The target is an acetyltransferase of the GNAT family from Salibacterium. Its site combines an acidic N-terminal loop bearing a phenylalanine, strand residues that present an arginine and another aromatic ring, and helical surfaces with both polar and hydrophobic side chains.

Target sequence: MEELFDEEDVRSVFFLIRQLRPRLHEEEYIKAVRRMQQEGYRLFAWKEEGTFTAAAGLRFQENLYNGRHVWLDDFVTDERKRSQGIGRKALSDIESFAALHGAERVVLSSGLERTQAHSFYENKMNYGKKSFVFTSARLDEKGGRQ

The starting design is a helical minibinder of 69 residues: MSEEMKKLLEKMNPEDRIIAKRIIDWIGYLAYLLINGYKEMSPEEWESIKEQSQRLQRKLQKIVKKYQQ

Structure prediction before any mutation:
Amino acid sequence: MEELFDEEDVRSVFFLIRQLRPRLHEEEYIKAVRRMQQEGYRLFAWKEEGTFTAAAGLRFQENLYNGRHVWLDDFVTDERKRSQGIGRKALSDIESFAALHGAERVVLSSGLERTQAHSFYENKMNYGKKSFVFTSARLDEKGGRQ
Amino acid sequence: MSEEMKKLLEKMNPEDRIIAKRIIDWIGYLAYLLINGYKEMSPEEWESIKEQSQRLQRKLQKIVKKYQQ
Repeated sequence: MEELFDEEDVRSVFFLIRQLRPRLHEEEYIKAVRRMQQEGYRLFAWKEEGTFTAAAGLRFQENLYNGRHVWLDDFVTDERKRSQGIGRKALSDIESFAALHGAERVVLSSGLERTQAHSFYENKMNYGKKSFVFTSARLDEKGGRQ
Repeated sequence: MSEEMKKLLEKMNPEDRIIAKRIIDWIGYLAYLLINGYKEMSPEEWESIKEQSQRLQRKLQKIVKKYQQ
């Protein structure tokens, strides 16, 4: 488990992030991560044999519903390596790190179409479904990127 | 954290300060892992954590140099 800080590091995992966000351009990604890092976003990665195989972006938050928690904004394992237990290890490392820093839970949302991810969270990691996530239309009404 | 580093952090612009503080925090976490996980750690895992810590210290020093006079 490594935390990624500067632009070179952030760029080094773009090939993984693009598997999760396939329409994201590299420079847009870097600018967004660098901005989000100023607002509490933290980016992590896992290596196997000198190659990054998973990445996670997360925030430490507190709200009335979840208490003190980590929100896992982005989580991806290399699609070529998904059946090798990399996701379980990475999420277990996040949970241990979060607990040491006083978080009571790890919380995430997953797109409705991501049925393999849903099975991983529920059946492999014993996460519960607790609420729906509702999203407005784009506030500018222009048919934005999605 | 040393008083010298606290003074340097106060001189940093907000972006560099946040990154420097995160690097310092992560180096501390790596030290915690070495102290508390050493019995279950392979030589390869120990060396990987040491190399990561050394790399982070170099990244931190690059930031610090911008504010040293």

All complexes described here are computed models, so the contacts and binding outcomes are predictions rather than measurements.

The binder's second helix runs from target Q38, past F5 and R42, to a largely hydrophobic patch formed by F44, F97 and L100. Its third helix faces the target's N-terminal segment, meeting the backbone of M1, the ring of F5 and the carboxylates of E2, D6 and D9.

The mutant I18S, in the second helix, is predicted to bind more weakly than the starting design. Isoleucine rests against target Q38, whereas the small serine only grazes Q37 and Q38, and neighbouring binder residue I19 loses its contact with target F5. Even beside a polar glutamine, some side-chain bulk appears to be useful.

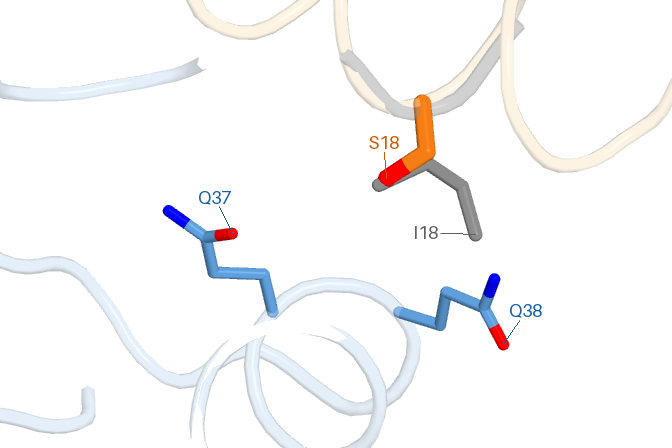
I18S beside target Q37 and Q38, with the old side chain in gray, the new one in orange and target residues in blue. Here and below, any dashes link polar atoms that lie close in one sampled model; the text counts only contacts that most of the models share.

Y32A, farther along the same helix, is predicted to impair binding. The tyrosine ring lies against target L100, while alanine keeps no lasting contact with the target. A methyl group is probably too short to cover this edge of the hydrophobic patch.

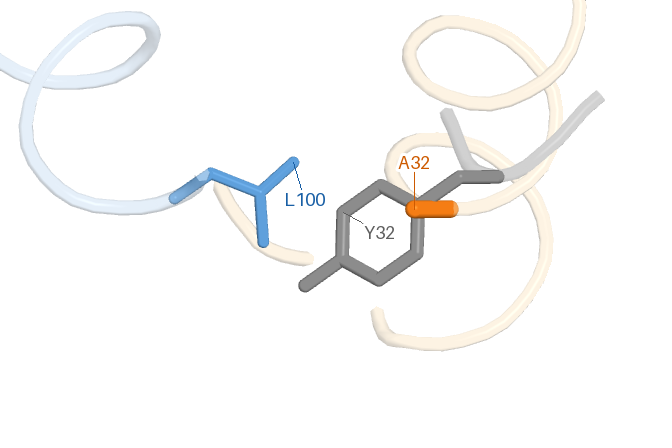
Y32A and target L100.

With E15K, the modelled interface is essentially unchanged. Glutamate and lysine both lean on target Q38 from the second helix. That partner is neutral, which may explain why reversing the charge matters so little. E15 is retained.

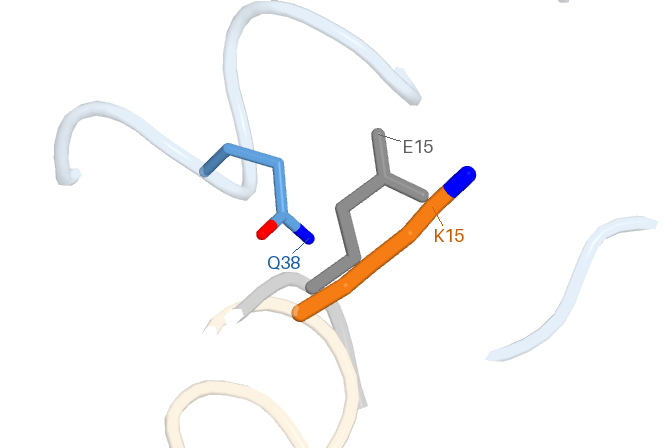
E15K next to target Q38.

Q52K, in the third helix, makes the modelled interface deteriorate sharply. Glutamine forms a hydrogen bond to the backbone of target M1 and lies against E2. A lysine might seem suited to this acidic neighbourhood, but the mutant cannot be placed reliably on the target, so its contacts are unknown. The likely inference is that charge cannot substitute for a well-positioned amide.

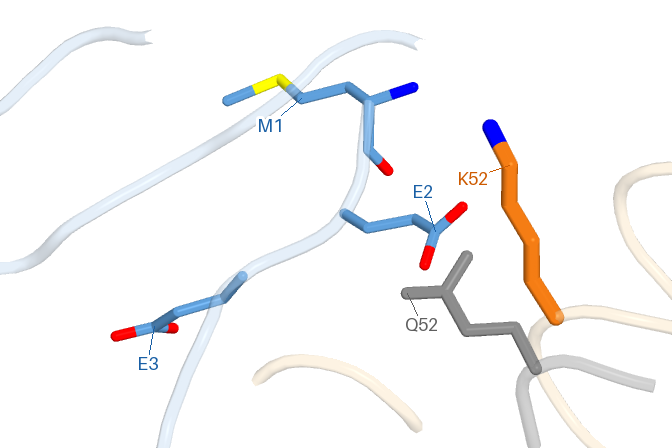
Q52K with target M1, E2 and E3.

The mutant I23M is predicted to bind much more tightly. This second-helix position touches target F5 both before and after the mutation, so a change of partner cannot explain the gain. Methionine is longer and more flexible than the branched isoleucine and may fit the aromatic ring more closely. The mutant replaces the starting design as the best design so far.

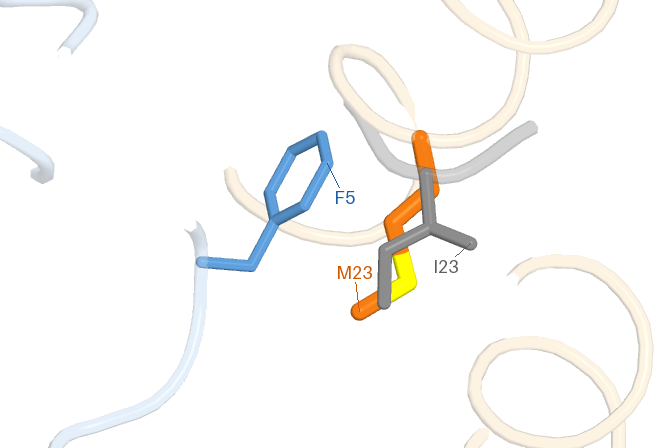
I23M beside target F5.

On this background, R22L is predicted to impair binding. The binder's arginine, in the second helix, touches target F5 and R42, placing like charges close together. Leucine removes that repulsion and keeps both partners, while binder I19 gains a contact with target Q37. These contacts do not account for the setback, although a purely aliphatic group may be a poor neighbour for the charged R42.

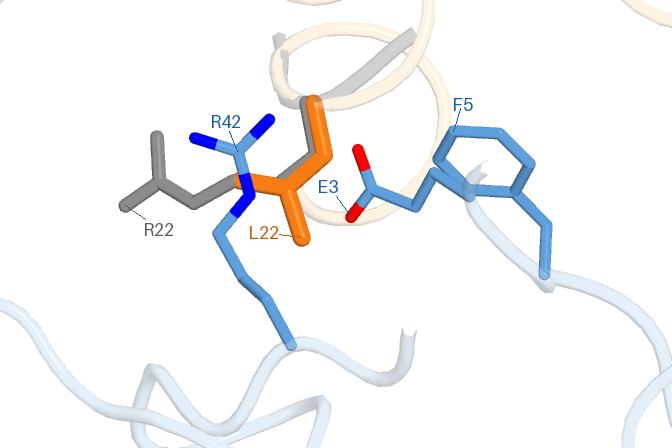
R22L among target E3, F5 and R42.

With R22H at the same position, the modelled interface improves. Histidine keeps the contacts with target F5 and R42 and also reaches G40. Nearby, binder E15 gains a backbone hydrogen bond with target Q38, and binder I19 meets target Q37. Since leucine also removes the charge, relief of repulsion is an insufficient explanation, and the flat, polar, mostly neutral ring probably contributes. R22H joins I23M in the best design so far.

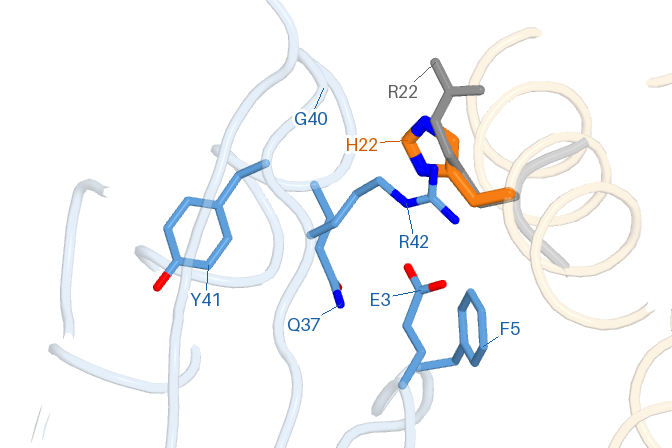
R22H with target F5, G40, R42 and their neighbours.

W26M leaves predicted binding about where it was. From the second helix, tryptophan spans target M1, E2, E3, F44 and F97. Methionine keeps M1, E3 and F44, and binder Y29 now touches target M1 as well. A flexible hydrophobic chain, perhaps helped by its neighbour, seems able to stand in for the indole, but the mutation is not carried forward.

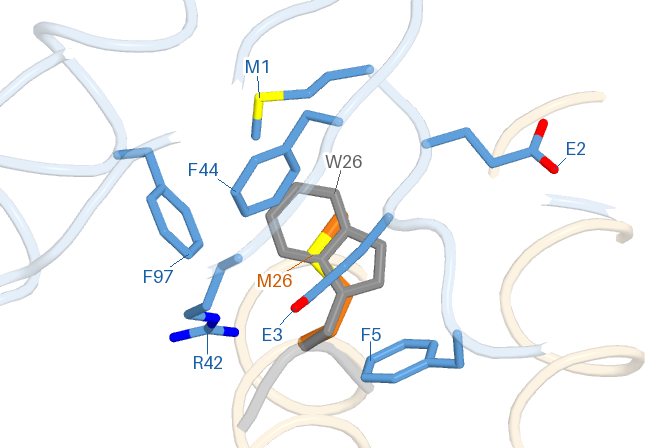
W26M amid target residues including M1, E3, F44 and F97.

The double mutant S48A and Q52N, both in the third helix, is predicted to bind much more weakly. Position 48 has no persistent contact with the target as either serine or alanine. Asparagine at 52 loses the hydrogen bond to the backbone of target M1 and only brushes M1 and E2. Suspicion falls on Q52N, although this mutant alone cannot separate the two mutations.

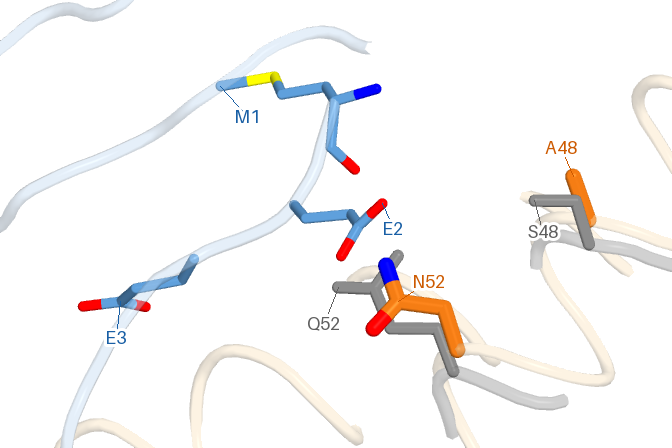
Q52N and S48A, shown with target M1, E2 and E3.

Together, D25A and K59E are predicted to impair binding severely. Binder D25, in the second helix, forms a salt bridge with target R42 and a hydrogen bond with H101. Binder K59, in the third, pairs with target D6 and D9. The mutant has no dependable modelled position, but alanine cannot supply the polar interactions, and glutamate would presumably be repelled by the aspartates. Either mutation, or both, could be responsible.

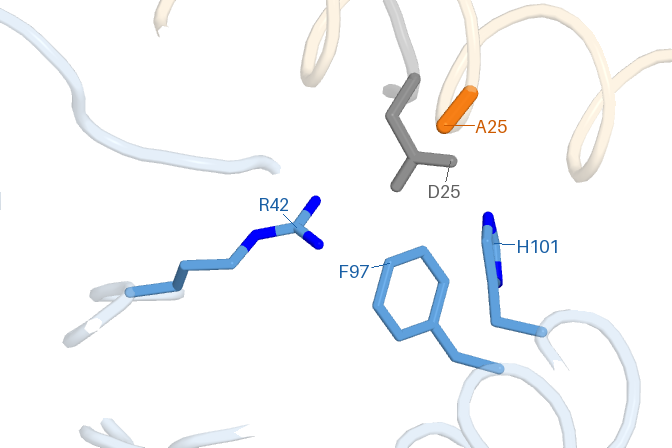
D25A with target R42, F97 and H101.

When W26H and Y29H are combined in the second helix, the modelled interface deteriorates. H26 retains target E3 and F44 but gives up E2 and F97, while H29 keeps F97 and loses L100. H26 also forms a hydrogen bond to the backbone of target M1, as binder Q52 loses its own, and binder I19 picks up target F5. Reduced hydrophobic cover and the loss of the Q52 bond are plausible causes, with neither mutation singled out.

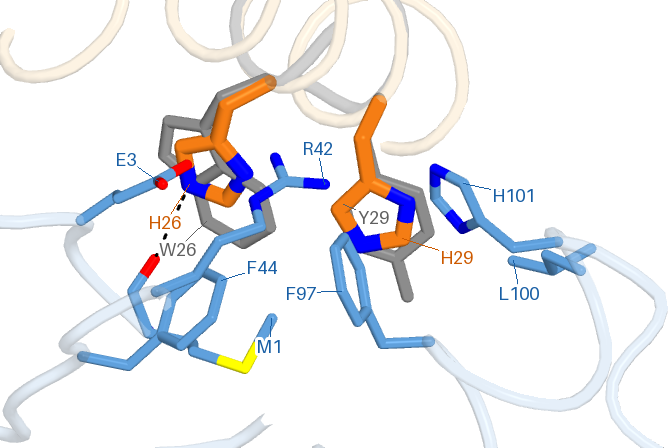
W26H and Y29H facing target residues including M1, F44, F97 and L100.

Q52N by itself is predicted to impair binding greatly, so it needs no help from S48A to do harm. Asparagine still touches target E2, but the hydrogen bond to the M1 backbone is gone. New contacts from binder I19 and W26 to target F5, and a salt bridge from binder R55 to target D9, do not compensate. Asparagine offers the same amide on a chain one methylene shorter, which suggests that reach matters here as well as chemistry.

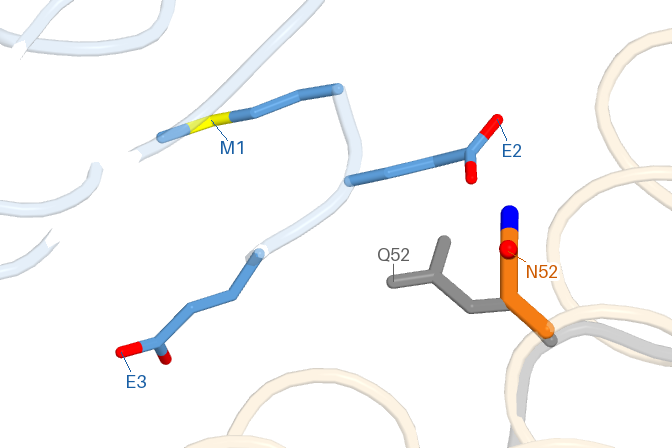
Q52N beside target M1, E2 and E3.

The mutant Y32I is predicted to bind about as tightly as the best design so far. Isoleucine preserves the contact that tyrosine makes with target L100. Set beside the alanine result, this implies that the position needs enough hydrophobic bulk to reach the leucine, with no requirement for an aromatic ring. Y32 stays.

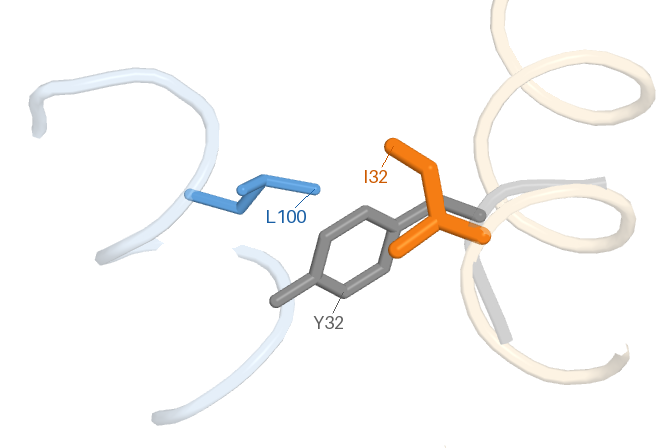
Y32I next to target L100.

Pairing S53K with L56V in the third helix is predicted to improve binding. Neither serine nor lysine at 53 engages the target consistently, and valine at 56 touches target F5 as leucine does. Binder I19 and W26 both gain contact with F5. The smaller valine may let these residues close around the ring, or the lysine may act through helix stability or distant attraction to the acidic target. The credit cannot be divided, and both mutations enter the best design so far.

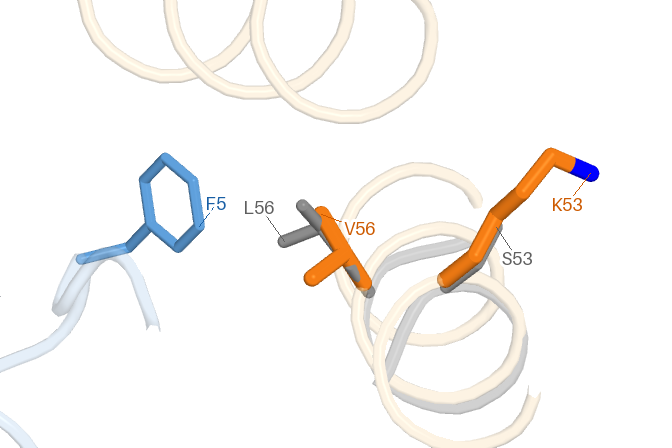
L56V and S53K, shown with target F5.

M41L, in a binder loop, has no appreciable effect on the modelled interface. Neither side chain makes sustained contact with the target, as befits a neutral result, and the methionine is kept.

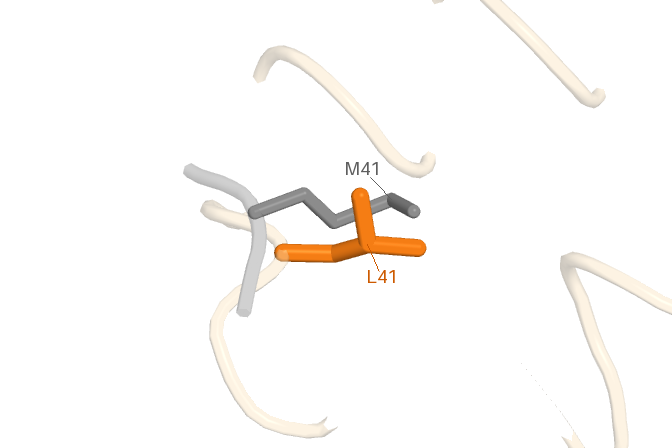
M41L, with no target residue near enough to be drawn.

With I18T, predicted binding holds level. Threonine rests against target Q38, as isoleucine does, and adds a hydrogen bond to it. Unlike serine, it shares isoleucine's branching at the beta carbon, which may preserve the fit. The new bond brings no evident benefit, perhaps because it merely replaces bonds to water, and I18 remains.

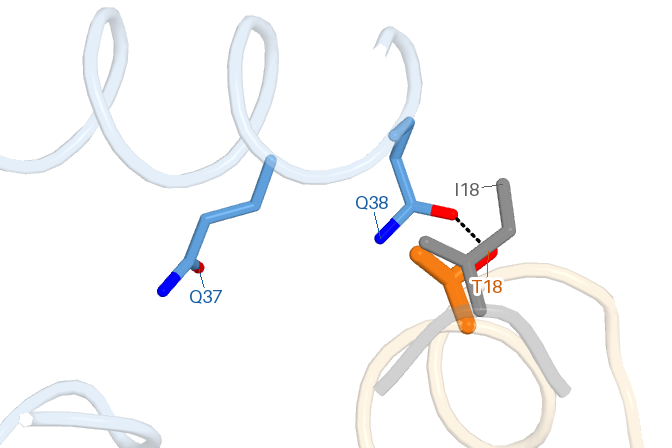
I18T with target Q37 and Q38.

The best design overall carries R22H, I23M, S53K and L56V, and is predicted to bind much more tightly than the starting design, through a confidently modelled interface.

Its sequence is: MSEEMKKLLEKMNPEDRIIAKHMIDWIGYLAYLLINGYKEMSPEEWESIKEQKQRVQRKLQKIVKKYQQ

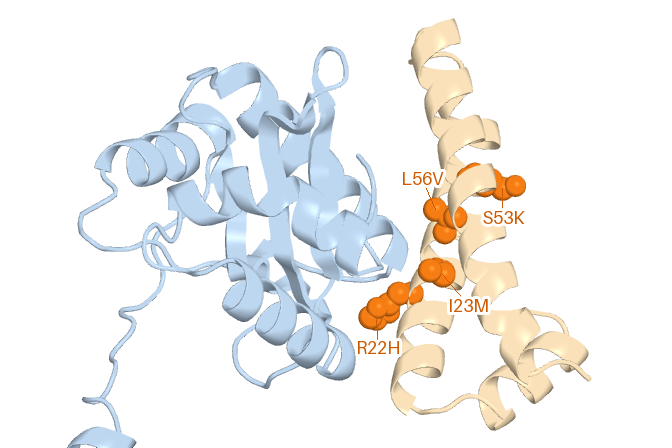
The final complex, with the target in pale blue, the binder in pale orange and side chains that differ from the start as orange spheres.

The predictions favor a binder that surrounds target F5 with well-fitting side chains, here I19, H22, M23, W26 and V56. Methionine is strongly preferred to isoleucine at 23, and histidine to arginine or leucine at 22, where the final model also shows a backbone hydrogen bond with target R42. Valine at 56 is supported only in company with K53. Binder positions 26, 29 and 32 cover target F44, F97 and L100 and appear to need hydrophobic bulk: methionine is tolerated at 26 and isoleucine at 32, while alanine at 32 and paired histidines at 26 and 29 are disfavored. Near target Q38, binder position 15 accepts either charge, and 18 fares better with a branched side chain than with serine.

Among the polar contacts, the predictions most clearly favor glutamine at binder position 52, reaching the backbone of target M1 and, in the final model, E3. Both asparagine and lysine are to be avoided there. The favored design also matches charges, with binder D25 against target R42, binder R55 against target E2, and binder K59 against target D6 and D9. Removing the charge at 25 while reversing that at 59 carries a heavy predicted cost.